# Mutating a minibinder against a tail terminator

The target was a tail terminator protein, or possibly one domain of it.

Target sequence: MSEHRMTITIGPLTCVFGNHNKAMGLKLHFHTAAVFLEYSVPVSGVQTAKHWGGHGFPSFEATNDALRDRVRELTAAPFEDATNEDVAWRLFQALKGFRHGSWDRYGGDYRLIGLDLDVVGVPDSIGHDDGTTRYTIKETS

Starting minibinder, 89 residues: SAKKERYFRQNMPLADFILKMLEKGQDKFFEDISKNAVKAMKMAVLLAETGEQKAAAAELFRKLEELFKEKGSKKFAGKARKLAEEVQS

The predicted pose of the binder on its target:
């Protein structure tokens, strides 16, 4: 039986993180970044939530604030012995455990199925390329 | 320029985050975090063009100065004070 599901992208969840990697000789340094989260939710859960006083999915503003706060909590201390790839992975694994209280109330089978970590390049001097590196994690299936 | 404005907007949240991390007492990394704060402050001085940007930077630098004094670092407090004066001159 196929289930109709909706993908919801939440973000940008802006943050700063610090990391070092002793094995690569990289001293502690800090990155400006943004996190985007992809959630898979059943369409039937969306319809059920609408019957509860006209509320659809949880308020994105309240959910975004809570998720941003969680991301900033997770980045409050430097990531030790971690590449940016490791940071993206650690954030994804930690955020899998996050549940907004309203999601359970509406019977939400809400699954985190993806994360983008956009790391902004910080120039050493004016004129250097300030490109963005995006680290993407997607669940297959 | 638009590029310089973008860099300023990226750098100021970095500096603010470092301030907040120092407030939480990351003693293990205090020296390294403080050096990164100084780097971010110096970059803000270089990037700030408008009076509004300079005022915002100076306010943040003086908060860092106060925090460094509270943490007992005359060295980093002095650097923050000097940079706050420099950005507004």

The site on the target spanned strand residues including Val16, Phe30, Thr32 and Val120, a helix and adjoining loop from Arg72 to Glu80, and an aspartate-rich loop from Pro123 to Asp130. The binder faced it with its first two helices and the loop between them.

All structures and binding effects described here were predicted by computation, and none is an experimental finding. Each trial mutated the working design, meaning the best design so far, and was compared with it.

## Trial 1: Lys28→Met

Lys28, in the binder's loop, formed a salt bridge with target Glu80. Following Lys28→Met, predicted binding was greatly reduced. The variant could not be placed reliably on the target, so the reason could only be inferred: a hydrophobic side chain may have been ill suited to a loop position beside a carboxylate.

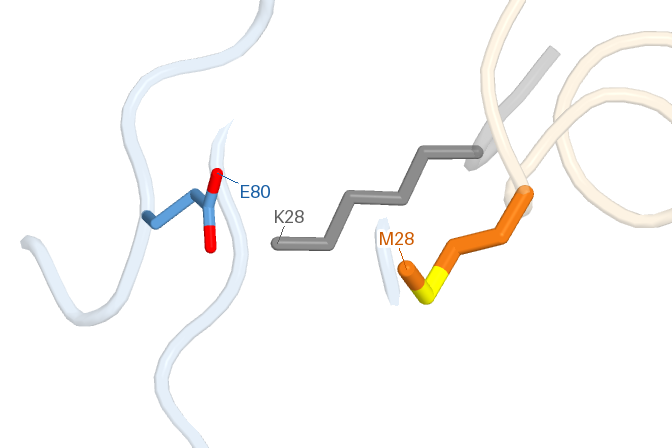
Lys28→Met laid onto the earlier design's pose near target Glu80, with the old side chain gray, the new one orange and the target residue blue. Throughout, dashed lines are the polar contacts of just the one model drawn; the text follows the consensus of the predictions, so the two can differ.

## Trial 2: Leu14→Met/Met21→Lys

Both helix 1 residues lay against target Phe30, and Met21 also touched target Ala77 and Pro78. The pair left the binder's modelled hold far looser, with no dependable bound structure. Burying a lysine charge in a nonpolar patch was a plausible cause, although neither mutation was tested alone.

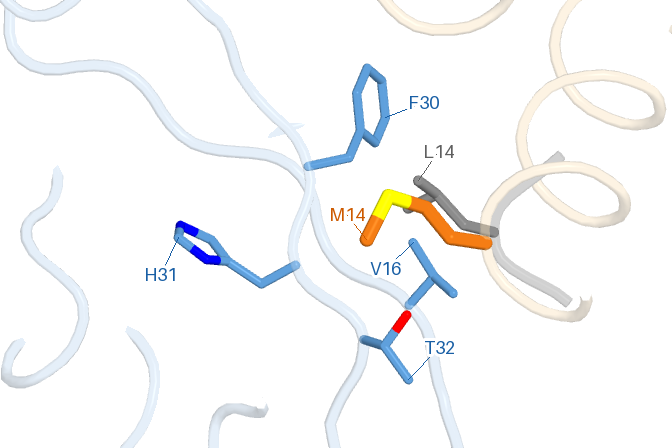
Leu14→Met with target Val16, Phe30, His31 and Thr32.

## Trial 3: Gln10→Met

Gln10, in helix 1, touched target Val120 and hydrogen-bonded through its backbone to target Thr32. The mutation was predicted to be a wash. Methionine lost that bond but lay against target Val120 and Val122, perhaps an even trade.

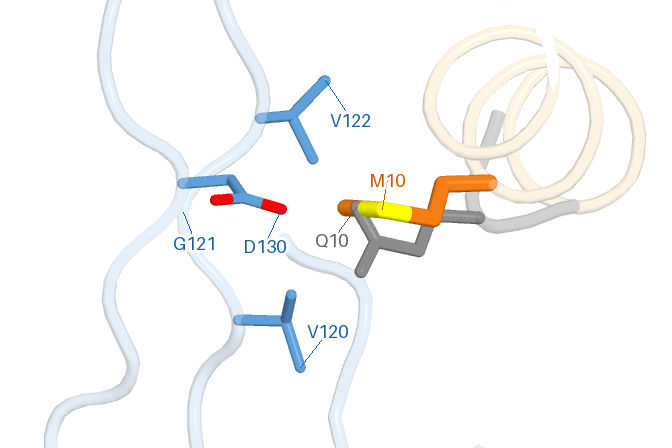
Gln10→Met with target Val120, Gly121, Val122 and Asp130.

## Trial 4: Lys20→Phe/Lys39→Gly

Neither Lys20 in helix 1 nor Lys39 in helix 2 had a lasting contact with the target. Following the two mutations, computed binding fell sharply, and no credible complex emerged. Lost contacts could not explain this. The flexibility of glycine may have destabilized helix 2, but its effect was not isolated.

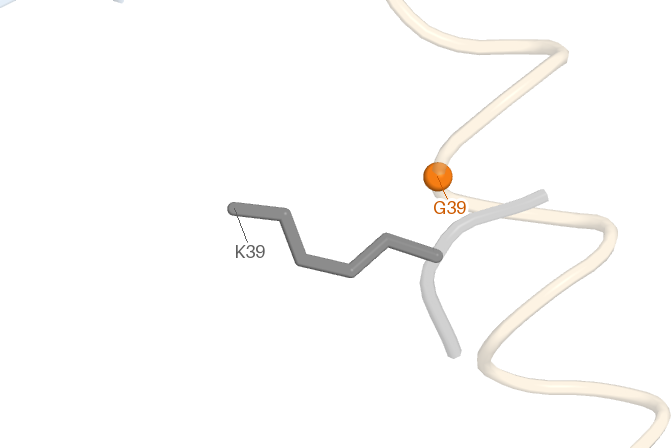
Lys39→Gly laid onto the earlier design's pose, with no target residue near enough to draw.

## Trial 5: Phe17→His

Phe17, in helix 1, rested on target Val16 and Phe30. The mutation left the predicted hold tighter. Histidine kept both contacts and added a hydrogen bond to the backbone of target Thr75, suggesting that a ring with polar nitrogens suited this spot better than a hydrocarbon ring. Contacts along helix 2 also shifted. His17 entered the working design.

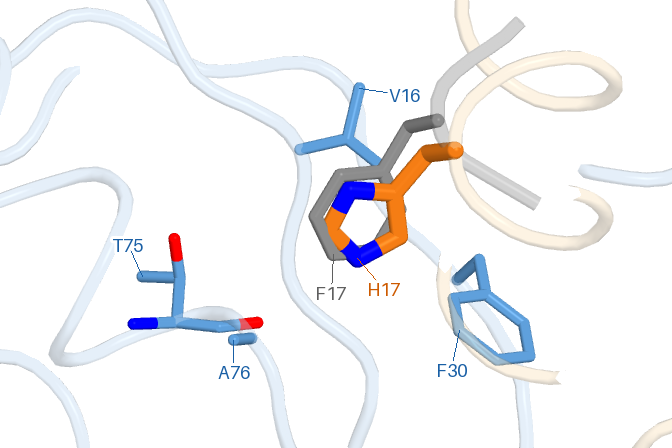
Phe17→His with target Val16, Phe30, Thr75 and Ala76.

## Trial 6: Leu14→Val

Leu14, in helix 1, sat against target Phe30. The mutation was a predicted improvement and was carried forward. Valine still reached Phe30, while binder Phe29 regained a contact with target Leu28 and binder Met43 lost one with target Ile126. The smaller side chain may have let the helix seat better, though the contacts offered no clear explanation.

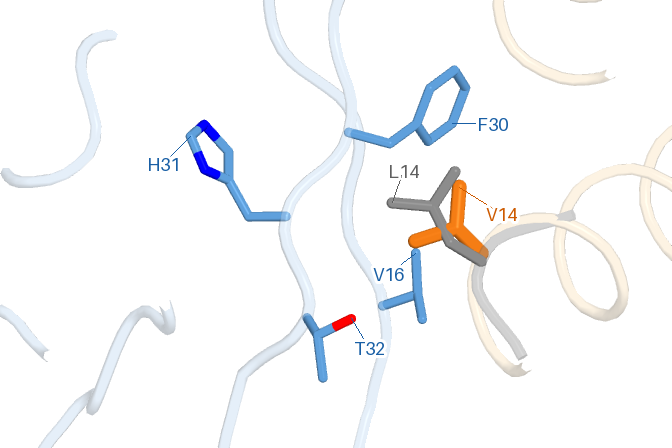
Leu14→Val with target Val16, Phe30, His31 and Thr32.

## Trial 7: Lys20→Tyr/Phe29→Gly

Binder Lys20 had no regular partner, whereas Phe29, in the binder's loop, touched target His20, Leu28 and Glu80. Following these mutations, modelled binding was enhanced, and both joined the working design.

Tyr20 lay against target Arg72 and Ala76, while Gly29 gave up the phenylalanine's contacts. Binder His17 moved off target Phe30, settled against Thr75 and gained a hydrogen bond to the Val16 backbone. Binder Tyr7 gained one to the backbone of target His128. The new ring may have anchored helix 1, or the smaller loop residue may have allowed it to shift; the trial could not separate the two.

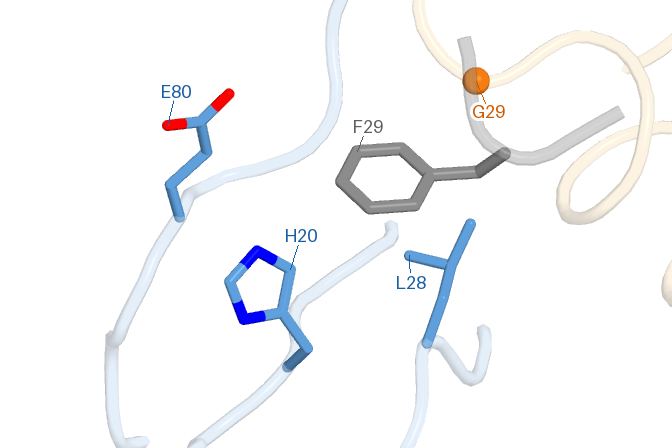
Phe29→Gly with target His20, Leu28 and Glu80.

## Trial 8: Arg6→Asn/Gln26→Met

Arg6, in helix 1, formed a salt bridge with target Asp130, and Gln26, in the binder's loop, touched target Ala77. The pair left the computed hold looser. Met26 reached target Ala76 as well as Ala77, but Asn6 had no partner, and binder His17 lost its bond to target Val16. The missing charge pair probably outweighed the added packing, though neither change was isolated.

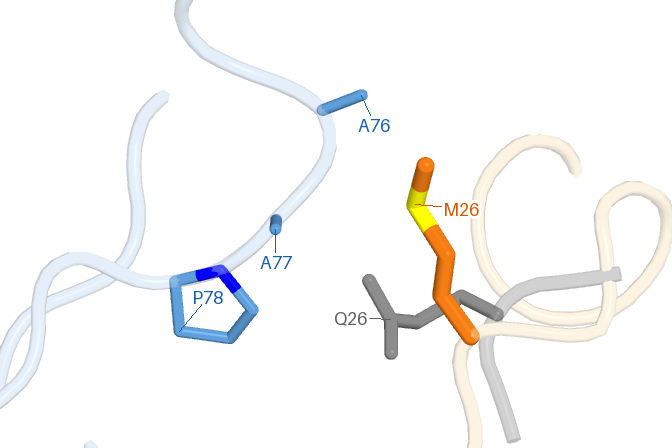
Gln26→Met with target Ala76, Ala77 and Pro78.

## Trial 9: Gln10→Tyr

Binder Gln10 still touched target Val120 and bonded to target Thr32. The mutation made no appreciable difference in the prediction. Tyrosine kept both interactions, consistent with a hydrogen bond that came from the binder's backbone and did not need the glutamine side chain.

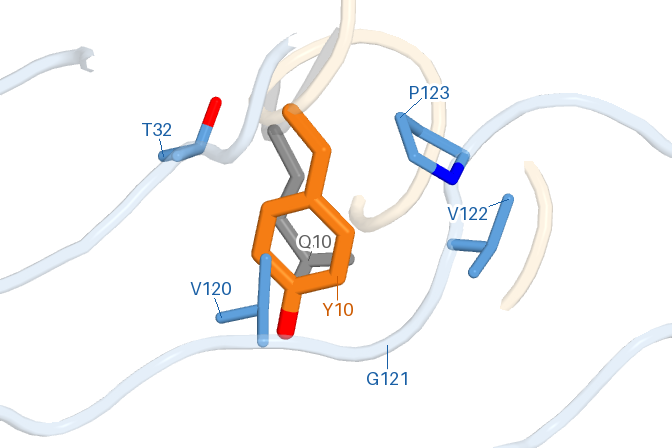
Gln10→Tyr with target Thr32 and Val120 through Pro123.

## Trial 10: Lys28→Asn

Binder Lys28 remained paired with target Glu80. Following Lys28→Asn, predicted binding was essentially unaltered, although asparagine only grazed Glu80. The salt bridge therefore seemed dispensable. Methionine's poor showing in trial 1 may have reflected lost polarity more than lost charge, though the surrounding design had changed since then.

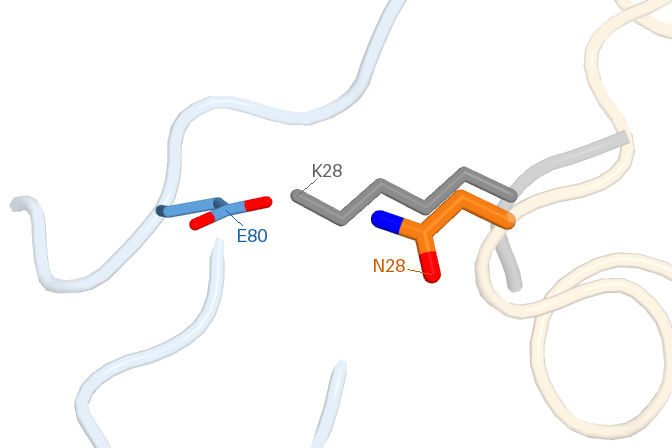
Lys28→Asn with target Glu80.

## Trial 11: His17→Met/Tyr20→Phe

Binder His17 hydrogen-bonded to the backbones of target Val16 and Thr75, and binder Tyr20 rested on target Arg72 and Ala76. The mutations loosened the modelled hold. Both replacements kept their packing partners, but the histidine's bonds disappeared, as did the one from binder Tyr7 to target His128. Packing alone was apparently insufficient at position 17, although removing the Tyr20 hydroxyl may also have mattered.

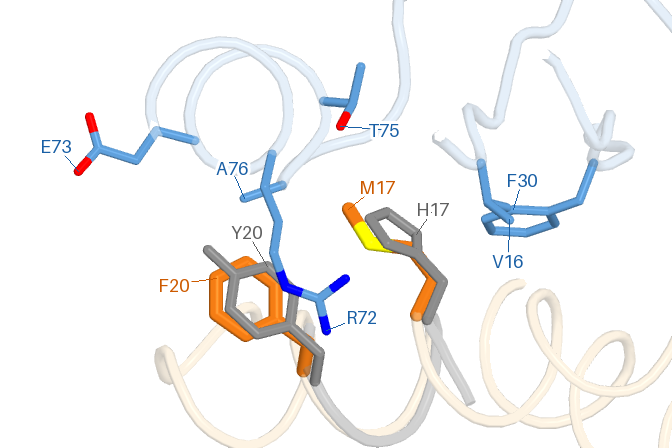
His17→Met/Tyr20→Phe with target Val16, Phe30, Arg72, Glu73, Thr75 and Ala76.

## Trial 12: Tyr7→Arg

Tyr7, in helix 1, lay against target Pro123 and Asp130 and bonded to the His128 backbone. The mutation was computed to be a wash. Arginine merely brushed target Pro123, Gly127 and Asp130. Either the tyrosine's contacts contributed little, or attraction to the acidic loop made up for them.

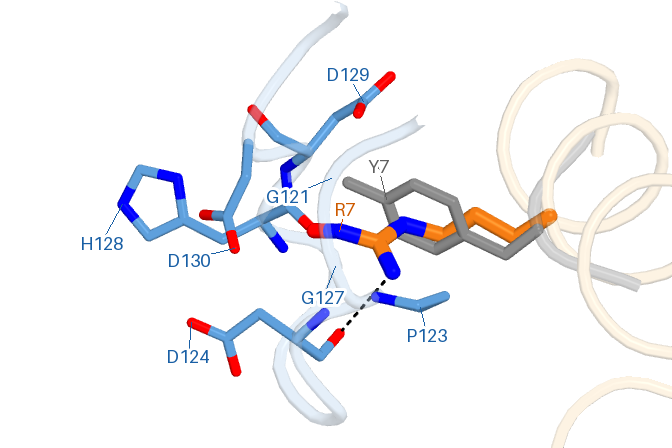
Tyr7→Arg with target Pro123, Asp124 and Gly127 through Asp130.

## Trial 13: Met21→Leu

Binder Met21 nestled among target Phe30, Ala76, Ala77 and Pro78. Following Met21→Leu, predicted binding was reduced. Leucine lost Phe30 and only skimmed the others, and binder His17 lost its bond to target Val16. The shorter, branched side chain probably could not fill a space that flexible methionine spanned.

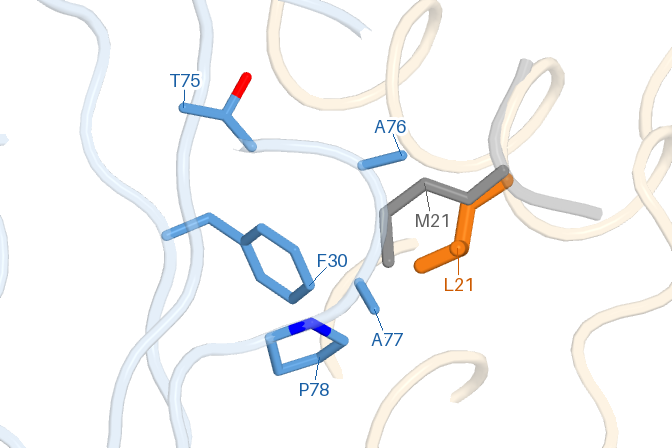
Met21→Leu with target Phe30 and Thr75 through Pro78.

## Trial 14: Asn11→Ser/Asn36→Ser

Asn11, in helix 1, had no persistent contact, while Asn36, in helix 2, touched target Phe30 and bonded to the backbone of target Leu28. The pair left the expected hold looser. Ser36 kept the Phe30 contact but lost the bond, and Ser11 remained unengaged. Serine was probably too short at position 36, though an effect from position 11 could not be excluded.

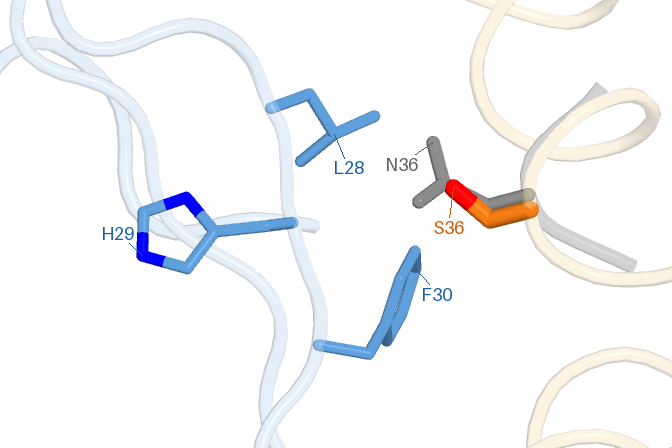
Asn36→Ser with target Leu28, His29 and Phe30.

## Trial 15: Lys3→Arg

Lys3, near the start of helix 1, did not consistently reach the target. The mutation was predicted to be neutral. Arginine kept the positive charge and made only glancing contact with target Ile126, apparently too little to matter.

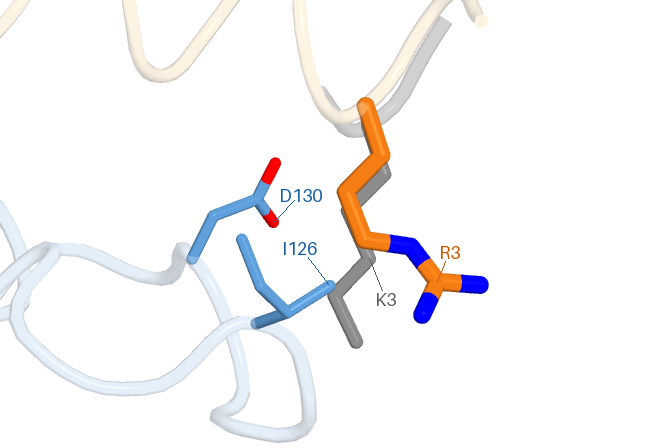
Lys3→Arg with target Ile126 and Asp130.

## Trial 16: Tyr7→Phe/Lys39→Glu

Binder Tyr7 engaged target Pro123, His128 and Asp130, and binder Lys39 just reached target Asp124. Following these mutations, computed binding was reduced. Phe7 kept its packing without the His128 hydrogen bond, and Glu39 had no stable contact. Since Arg7 had lost the same bond at no apparent cost, repulsion between Glu39 and Asp124 seemed the likelier cause, though it was not tested separately.

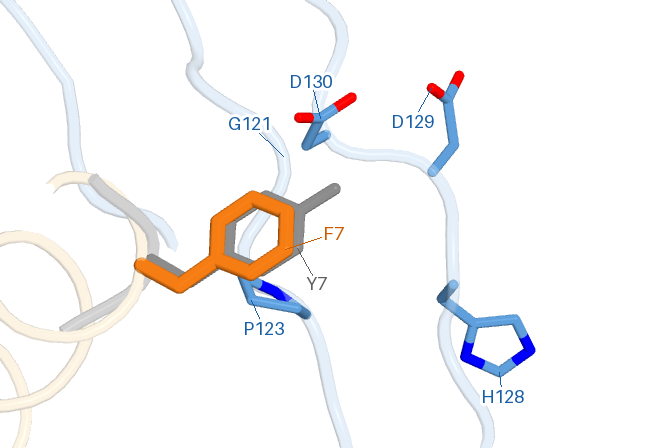
Tyr7→Phe with target Gly121, Pro123 and His128 through Asp130.

## Trial 17: Ile33→Pro

Ile33, in helix 2, leaned on target Pro78. The mutation left the predicted hold far looser, and no trustworthy bound arrangement was found. Proline lacks the backbone amide hydrogen used in helical bonding, so it may have distorted helix 2 where it met the target.

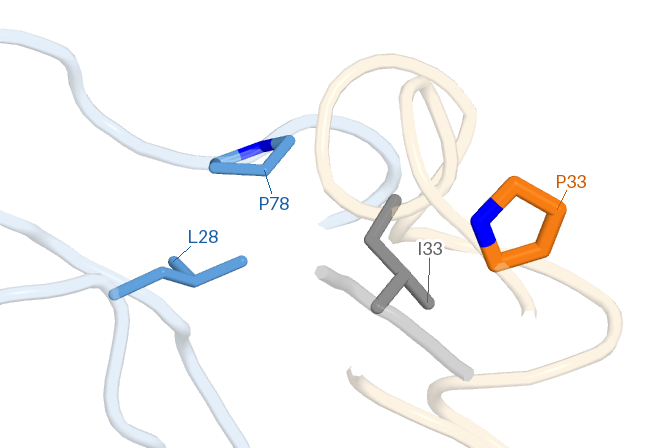
Ile33→Pro laid onto the earlier design's pose, with target Leu28 and Pro78.

## Trial 18: His17→Lys

Binder His17 bridged the backbones of target Val16 and Thr75. The mutation was a predicted setback. Lysine touched both residues and bonded to the backbone and side chain of Thr75, but made no bond to Val16. Binder Gln26 also lost contact with target Ala77. Histidine's rigid ring, with a nitrogen available for each partner, probably linked strand and helix better than a single flexible amine.

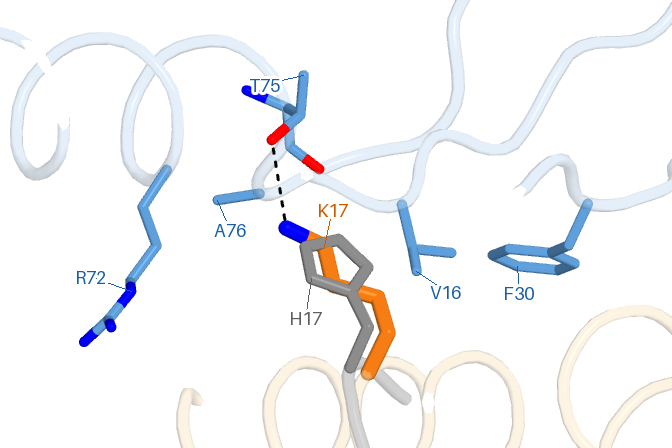
His17→Lys with target Val16, Phe30, Arg72, Thr75 and Ala76.

## Leu14→Val/Phe17→His/Lys20→Tyr/Phe29→Gly

The best design overall was the working design from trial 7. It carried these four mutations and was predicted to bind far better than the start, with a confidently modelled interface.

Final sequence: SAKKERYFRQNMPVADHILYMLEKGQDKGFEDISKNAVKAMKMAVLLAETGEQKAAAAELFRKLEELFKEKGSKKFAGKARKLAEEVQS

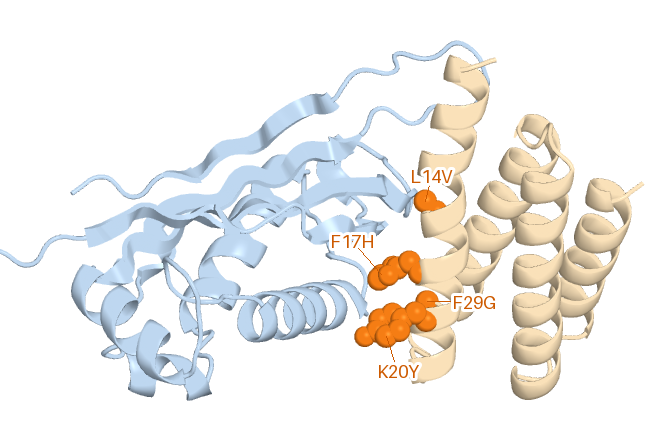
The whole final complex, with the target pale blue, the binder pale orange and the side chains that differ from the start as orange spheres.

## What the predictions favored against this target

Binder helix 1 carried most of the interface. Around target Phe30, the predictions favored nonpolar side chains of particular shapes: valine over leucine at binder position 14, and methionine over leucine at 21, with the unvaried Ile18 between them. At 17 they favored histidine, which could hydrogen-bond to the target backbone at both Val16 and Thr75. Tyrosine at 20, against the target helix, was favored together with glycine at 29.

Paired mutations gave more tentative support for keeping binder Arg6 opposite target Asp130, Asn36 within reach of the target Leu28 backbone, and Lys39 near target Asp124. Binder positions 3, 7 and 10 tolerated the single substitutions tried, and position 28 accepted either lysine or asparagine.

The predictions argued against methionine at binder position 28, lysine at 17 and proline at 33. Less certainly, they also disfavored a charge at 21 and glycine or glutamate at 39.